# Substitutions in a nanobody against a putative bacterial tRNA methyltransferase

The target is a putative bacterial tRNA (cytidine(34)-2'-O)-methyltransferase.

Target sequence: MERHIVLVEPEIHWNTGNIGRTCLGAGADLHLIKPLGFSLDSSHVKRAGLDYWEKVRLHTWGSFDEFSAKMQNAPDETLLFSKLGARPFWDMPSHMTRLFLVLGAETRGLPQGVLDQYPGNVYHVPITNEIRSLNLSTTAGIVLYESMRGLPPGHAWK

Starting nanobody, numbered sequentially: QVQLVESGGGLVQAGGSLRLSCAASGNFLGIYLRGWYRQTPGSQRELVATIEYENGEFAGNTNYVDSVKGRFTISGDNAKNTVYLQMSSLKPEDTAVYYCNLIEFDEDDEDIYAYWGQGTQVTVSS

Predicted structure:
């Protein structure tokens, strides 16, 4: 079972560092699609990732198209998360052998060019009217672990 | 609340230089990042450059897209609350509307606010 978090043009180094820790804890890969709003050399990314950042299975790509060409992610393996998604995240397929969970920039969301490639596979995390949005790292954790709900009983987790 | 005003755009010949300015006014709570973006008709805004803040001052960490590295420099003037984009060796493909932005981020509350300027046209003739 493969799970991949894909951040398209992330802006806030704290969120990326925290997501890296979550990916490591879940056994998932982390993909960053440039341009980033921060330098990966930044001490802030390392601080947010604590001791774990160096262990993260990290991949960086010059564009989403480069990522897709190399990874060969099929439409049914590629789930996009946006406030504009018609489907709630708990409707996602969780038994797939491989899933790419694609999230956008904190202030700009997903580029339209990415959204247009996967119509019908755009999901959202429902929220009440009390907040404008969830933090990107919170959303990534929610959708990553929901995607793993189909794991067979008896796997050795802590 | 925060207002951003760009200036310095215009028409320039290829190989020339321009300096864009982005003055900020208003209440500045927890400024994290200032940046420049650009947009051509029919496309979405793309990042050009960013500069990070620490403790209310420009921290010096900068980031550039590959297409402008070595040609563009982002900098700031804390006293004027102004960010600059020095553009050199301009090419026709640099033609776009340039927007500045400001991102506020509170580490404790994780609230993110983005503010945008009105845009300034840069046109590079061949």
């Amino acid at each position: 079972m493969e799970r991949h978090i894909v951040l398209v043009e992330p802006e806030i180094h704290w969120n990326t560092g925290n997501i890296g820790r979550t990916c490591l804890g879940a056994g998932a890969d982390l993909h960053l699609i440039k341009p980033l709003g921060f330098s990966l050399d930044s001490s802030h990314v390392k601080r947010a990732g604590l001791d774990y950042w160096e262990k993260v299975r990290l991949h960086t790509w010059g564009s989403f198209d480069e990522f897709s060409a190399k990874m060969q992610n099929a439409p049914d393996e590629t789930l996009l998360f946006s406030k504009l998604g018609a489907r709630p995240f708990w409707d996602m397929p969780s038994h797939m052998t491989r899933l790419f969970l694609v999230l956008g920039a904190e202030t700009r969301g997903l580029p339209q060019g990415v959204l247009d490639q996967y119509p019908g596979n755009v999901y959202h995390v429902p929220i009440t009217n009390e907040i404008r949005s969830l933090n990107l790292s919170t959303t990534a954790g929610i959708v990553l672990y929901e995607s793993m709900r189909g794991l067979p009983p008896g796997h050795a987790w802590k | 609340q925060v207002q951003l005003v760009e200036s310095g755009g215009g028409l320039v010949q290829a190989g020339g230089s321009l300096r864009l300015s982005c003055a900020a006014s208003g209440n500045f709570l927890g400024i994290y990042l200032r940046g420049w973006y650009r947009q051509t008709p029919g496309s979405q805004r793309e990042l050009v450059a960013t500069i990070e803040y620490e403790n209310g001052e420009f921290a010096g960490n900068t980031n550039y897209v590959d297409s402008v590295k070595g040609r563009f420099t982002i900098s700031g003037d804390n006293a004027k609350n102004t960010v600059y984009l020095q553009m050199s060796s301009l090419k026709p493909e640099d033609t776009a509307v340039y927007y500045c932005n400001l991102i506020e981020f509170d580490e404790d509350d994780e609230d993110i606010y983005a503010y945008w300027g009105q845009g300034t046209q840069v046109t590079v003739s061949s």

All structures and binding outcomes here are computed predictions, not measurements.

## Candidate 1: E110G

The binder's E110, in CDR3, only grazes target N135. If the binder is given E110G, it is predicted to bind the target better, so this becomes the parent.

The backbone of G110 hydrogen-bonds to N135, probably because glycine lets the loop settle closer. Elsewhere, binder E54 gains a salt bridge with target R47, while binder Y32 loses its contacts with target I12 and H13.

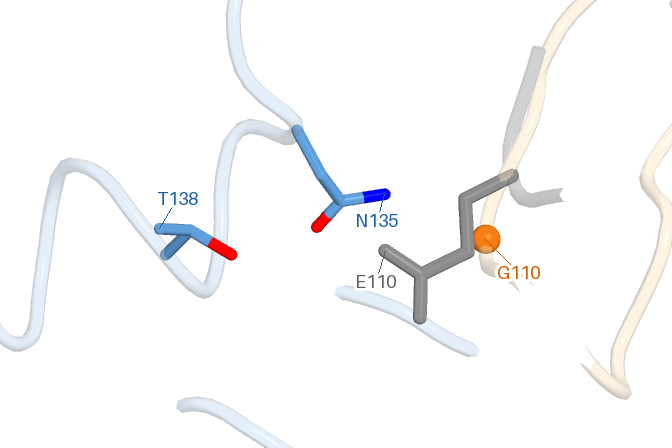
E110G near target N135 and T138, with the old side chain gray, the new one orange and target residues blue. Each close-up shows one of several predicted models, with close polar atoms joined by dashes; the text follows the consensus of the predictions, so the two can differ.

## Candidate 2: L33T/I103F/F105L/Y113W

In CDR3, I103 rests on target I12, F105 covers I12 and W14, and Y113 brushes R132. L33 in CDR1 makes only light contact. With these four substitutions, predicted binding comes out weaker than for the parent, which stays.

F103 reaches target E11, I12 and T107, but L105 keeps only W14, and T33 and W113 find no steady partner. The added packing may not repay those losses.

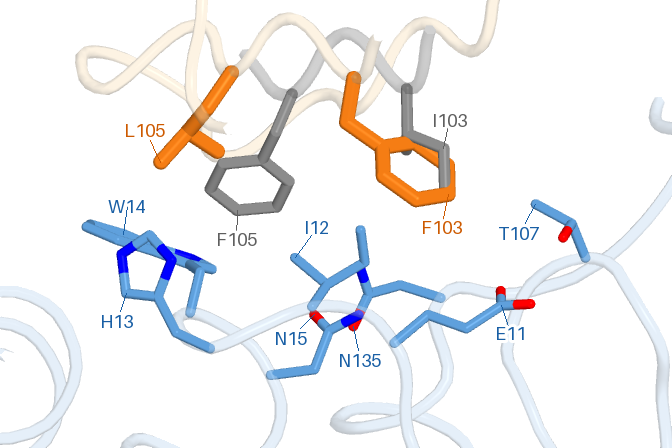
I103F and F105L beside target E11, I12, W14 and T107.

## Candidate 3: D108E/I112V/Y113D

Within CDR3, D108 has no steady contact, I112 lies against target E106, and Y113 skims R132. For the D108E/I112V/Y113D variant, the predicted strength of binding grows, and all three carry forward.

D113 forms a salt bridge with R132, V112 touches target I12 as well as E106, and E108 remains unengaged. Pairing an acid with the arginine is a plausible source of the gain, though this candidate doesn't isolate it.

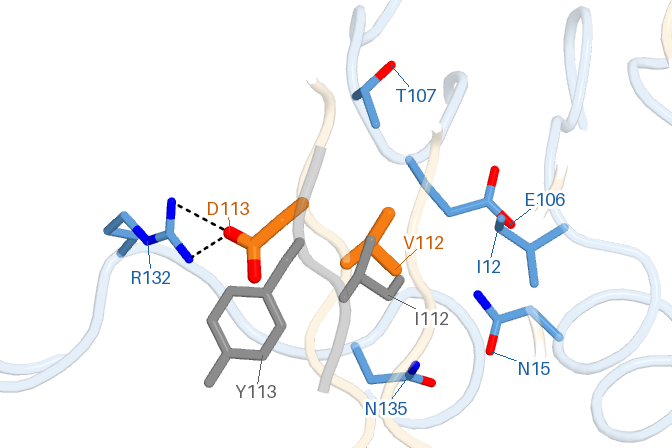
I112V and Y113D with target I12, E106 and R132.

## Candidate 4: L33M/A59S/F105W/G110L

In the new parent, L33 sits against target H13 and F38, and A59 in CDR2 grazes H44. F105 covers I12 and W14, and G110 bonds to N135. If you make these four substitutions, predicted binding goes down sharply, and none is kept.

M33 barely reaches the target, S59 loses touch, W105 holds only W14, and L110 gives up the backbone bond. Several contacts erode together, so no single substitution can be blamed.

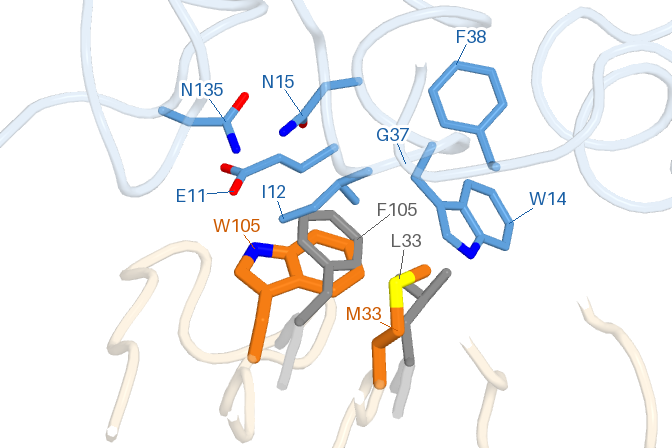
L33M and F105W near target I12, W14, G37 and F38.

## Candidate 5: I31T/E54R/G110Q

I31 in CDR1 packs against target W14 and H44. E54 in CDR2 bonds to H44 and pairs with R47, while G110 holds N135. For the binder carrying I31T/E54R/G110Q, the modelled association is strongly disfavored relative to the parent, which stands.

R54 keeps H44 but loses the salt bridge, putting a positive charge near R47. T31 disengages, and Q110 touches N135 without the backbone bond. Charge repulsion and lost packing could both contribute.

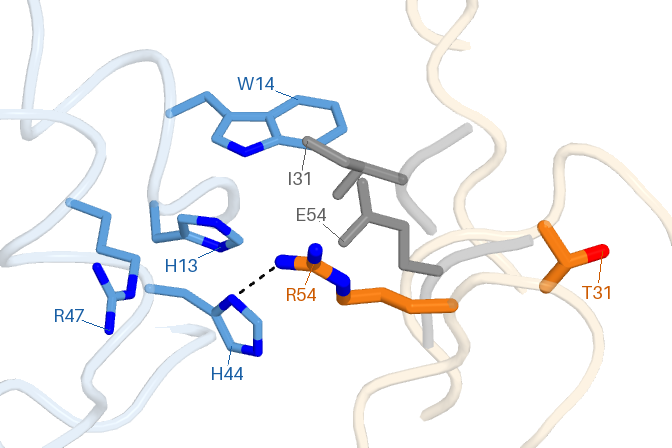
E54R and I31T with target W14, H44 and R47.

## Candidate 6: E52D/E54D/I103K/D113K

E52 in CDR2 touches target H13 and bonds to S42 and the S39 backbone. E54 engages H44 and R47, I103 packs against E11 and I12, and D113 pairs with R132. Given these substitutions, the binder is expected to bind far worse, so they are dropped.

The shorter D52 keeps only S42, and D54 retains its salt bridge but not the hydrogen bond to H44. Neither lysine makes steady contact, and K113 is presumably repelled by R132.

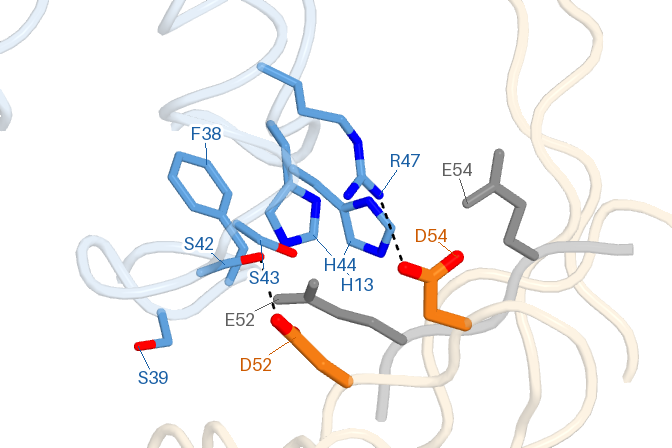
E52D and E54D near target S39, S42, H44 and R47.

## Candidate 7: I31V/F105Y/G110P/V112L

The parent's I31 contacts target W14 and H44, F105 contacts I12 and W14, G110 bonds to N135, and V112 meets I12 and E106. With this set, predicted binding comes out much weaker, and the parent is retained.

The complex cannot be placed with confidence, so there are no contacts to interpret. Proline restricts the backbone and lacks an amide hydrogen, which makes G110P a suspect, but only on general grounds.

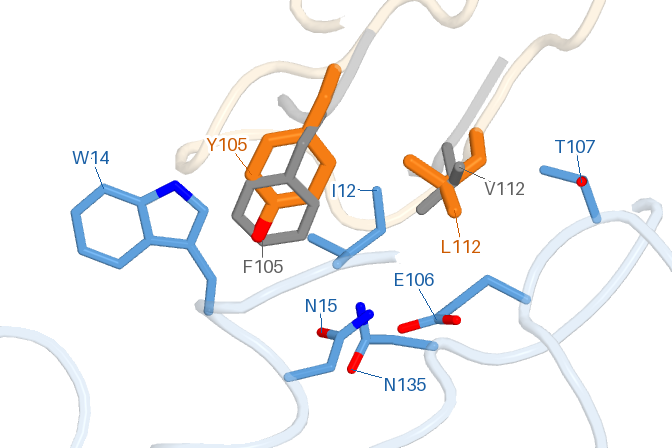
V112L and F105Y with target I12, W14 and E106.

## Candidate 8: L33Y/N55D/F105Y

L33 leans on target H13 and F38, and F105 on I12 and W14, while N55 in CDR2 has no steady partner. For this variant, the expected strength of binding shrinks, and it is set aside.

Y33 packs against I12 and H13 and hydrogen-bonds to H13, Y105 preserves the ring's packing, and D55 stays free. These contacts look reasonable. The cost may lie nearby, where binder I31 loses target H44 and binder E52 loses its packing on H13.

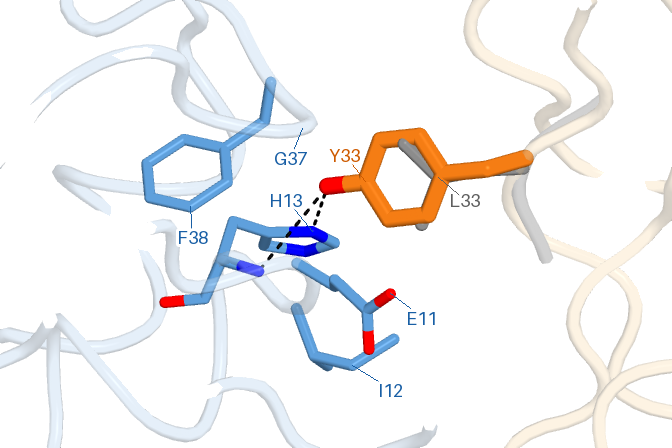
L33Y among target I12, H13 and F38.

## Candidate 9: L33Q

Here the only change is to L33, the CDR1 leucine against target H13 and F38. If you make L33Q in this parent, predicted binding goes down steeply, so the leucine stays.

Q33 bonds to the backbones of target E11 and G37. However, the leucine's packing is gone, binder I31 leaves W14, and binder E52 loses H13 and S39. With these neighbors, the new hydrogen bonds apparently fail to cover the disruption.

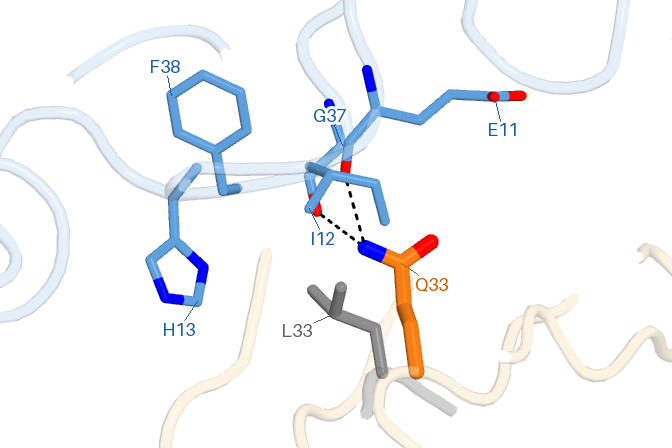
L33Q with target E11, H13, G37 and F38.

## Candidate 10: I31T/L33H/A59Y

I31 packs against target W14 and H44, L33 against H13 and F38, and A59 just reaches H44. For the binder carrying I31T/L33H/A59Y, the computed association is disfavored, leaving the parent in place.

H33 touches I12 and bonds to the E11 and G37 backbones, and Y59 packs against H44. T31 again disengages, and binder E52 again loses H13 and S39, which may outweigh the gains.

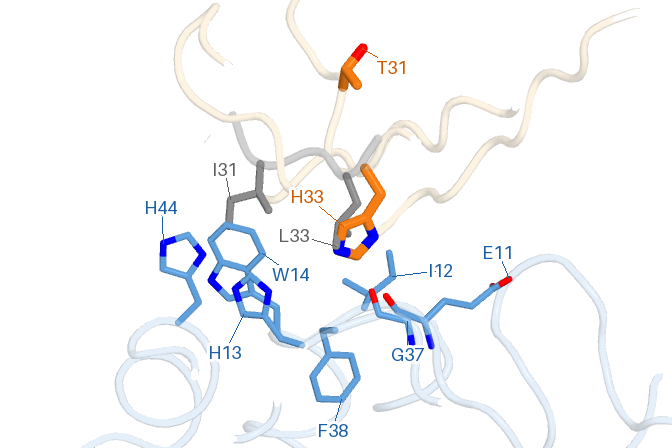
L33H and I31T near target E11, W14, G37 and H44.

## Candidate 11: L33F/F105Y/E107D/V112I

L33 contacts target H13 and F38, F105 contacts I12 and W14, E107 in CDR3 brushes W14 and R47, and V112 meets I12 and E106. If the binder is given these substitutions, it is predicted to bind much worse, and they are not kept.

F33 moves onto I12, while I112 trades I12 for T107. Neither Y105 nor D107 holds steady contact, suggesting that CDR3 has slipped away from W14.

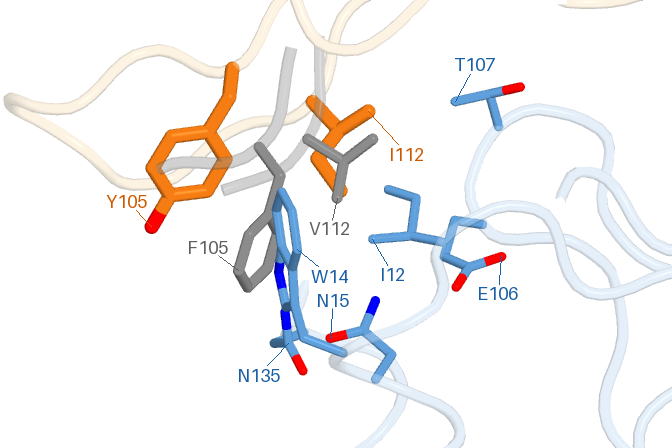
V112I and F105Y near target I12, W14, E106 and T107.

## Candidate 12: D113W

The binder's D113 forms the salt bridge with target R132. With D113W, predicted binding comes out weaker than for the parent, so the aspartate remains.

W113 packs against R132 but offers no opposite charge, and binder E54 also loses target H44. This single substitution supports the inference that R132 is better served by an acid than by an aromatic ring.

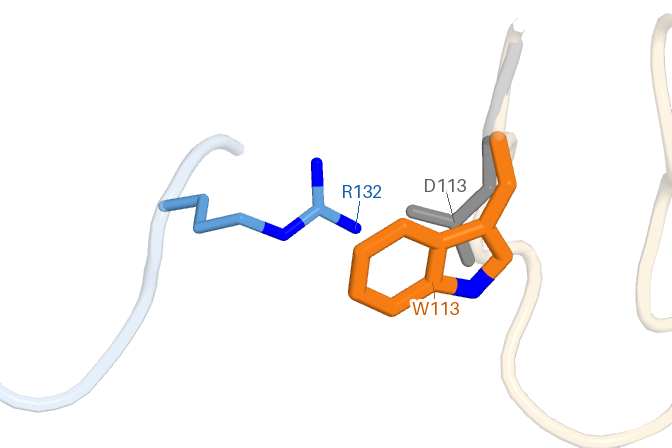
D113W beside target R132.

## Candidate 13: I31Q/E52G/F105V/A114G

I31 touches target W14 and H44, and E52 engages H13, S39 and S42. F105 covers I12 and W14, and A114 in CDR3 rests on T107. For this variant, the predicted strength of binding shrinks greatly, and the parent holds.

Q31 and G52 lose steady contact, V105 keeps only W14, and G114 hardly reaches T107. Binder Y32 regains I12 and H13, but that seems too little to offset so much lost contact.

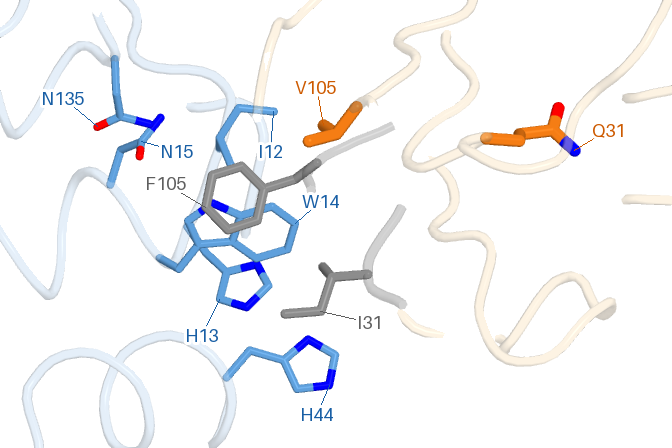
F105V and I31Q with target I12, W14 and H44.

## Candidate 14: G30N/L33Q/E52N/F105Y

G30 in CDR1 has no steady contact, L33 packs against target H13 and F38, E52 engages H13, S39 and S42, and F105 covers I12 and W14. If you make these four substitutions, predicted binding goes up, and this becomes the parent.

Y105 keeps both packing partners and adds a hydrogen bond to target N15. Q33 bonds to the G37 backbone, N52 makes only light contact, and N30 makes no steady contact. Binder Y32 returns to I12 and H13 as I31 lets go.

L33Q fared badly alone, and F105Y appeared in three rejected candidates, so context evidently matters. Perhaps the changes at 30 and 52 let CDR1 rearrange, but no single substitution can take the credit.

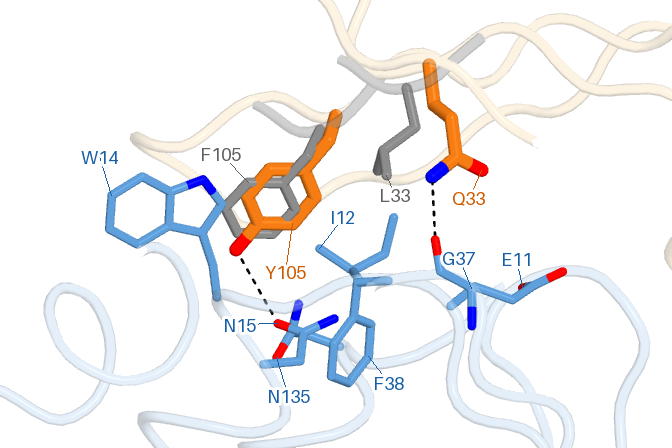
F105Y and L33Q with target I12, W14, N15 and G37.

## Candidate 15: Y105D

The binder's Y105 packs against target I12 and W14 and bonds to N15. For the binder carrying Y105D, the predicted association is heavily disfavored, so tyrosine stays.

D105 touches only W14, and binder G110 loses its bond to target N135. A short, charged side chain probably suits this hydrophobic patch poorly and leaves the rest of CDR3 less supported.

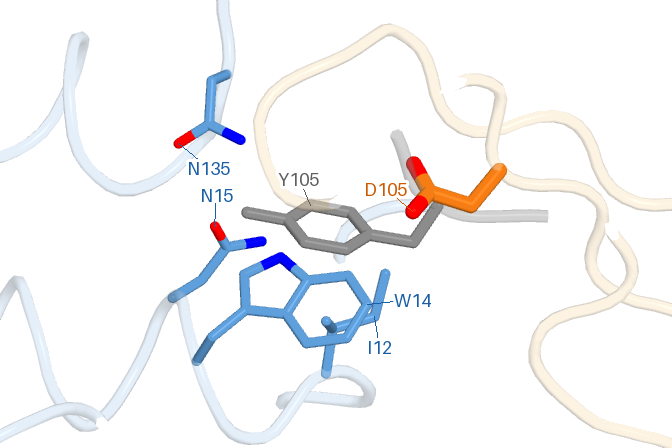
Y105D with target I12, W14, N15 and N135.

## Candidate 16: Y32T

Y32 in CDR1 packs against target I12 and H13 and bonds to both the backbone and side chain of H13. If the binder is given Y32T, it is predicted to bind worse, so the parent is retained.

T32 only grazes I12, H13 and W14. Threonine seems too short to replace the ring and its distant hydroxyl, despite new hydrogen bonds from binder Q33 and Q44.

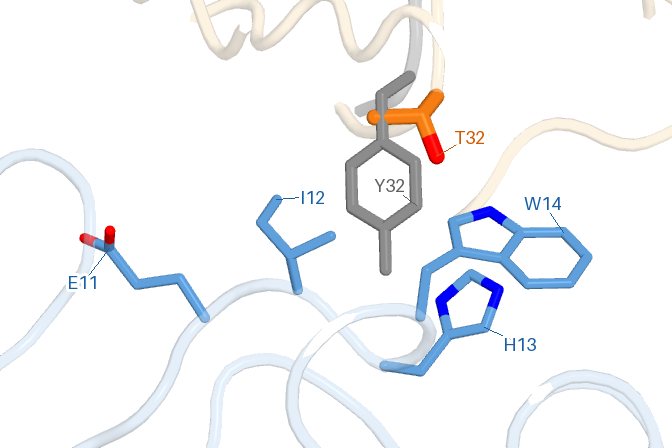
Y32T near target I12, H13 and W14.

## What this target wants from a binder

The best design is candidate 14, which carries G30N/L33Q/E52N/F105Y/D108E/E110G/I112V/Y113D. Its modelled interface is confident, and it is predicted to bind far better than the starting nanobody.

Final sequence: QVQLVESGGGLVQAGGSLRLSCAASGNFLNIYQRGWYRQTPGSQRELVATINYENGEFAGNTNYVDSVKGRFTISGDNAKNTVYLQMSSLKPEDTAVYYCNLIEYDEEDGDVDAYWGQGTQVTVSS

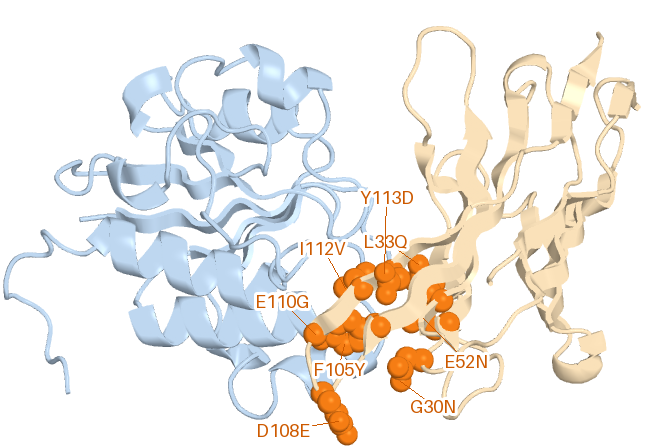
The final complex, with the target pale blue, the binder pale orange and side chains that differ from the start as orange spheres.

The predictions favor aromatic rings with hydrogen-bonding tips against the target's I12 to N15 stretch, supplied by binder Y32 and Y105. In CDR3, they favor glycine at 110 for a backbone bond to target N135, and an acid at 113 opposite R132. Compact hydrophobic side chains at binder 112 and 114 cover target I12, E106 and T107, though neither was tested alone.

Around that core, binder E54 and N61 hydrogen-bond to target H44, and Q33 and N63 to the G37 and L36 backbones. Framework residues Y37, Q44 and L47 pack against target R108, P111 and P35, respectively.

The predictions disfavor a small side chain at binder 32, aspartate at 105 and loss of the acid at 113. Candidates with positive charges at 54 or 113, or with G110 replaced, also fare badly, though always alongside other changes. Position 33 is best chosen together with its neighbors, since glutamine is favored there only in combination.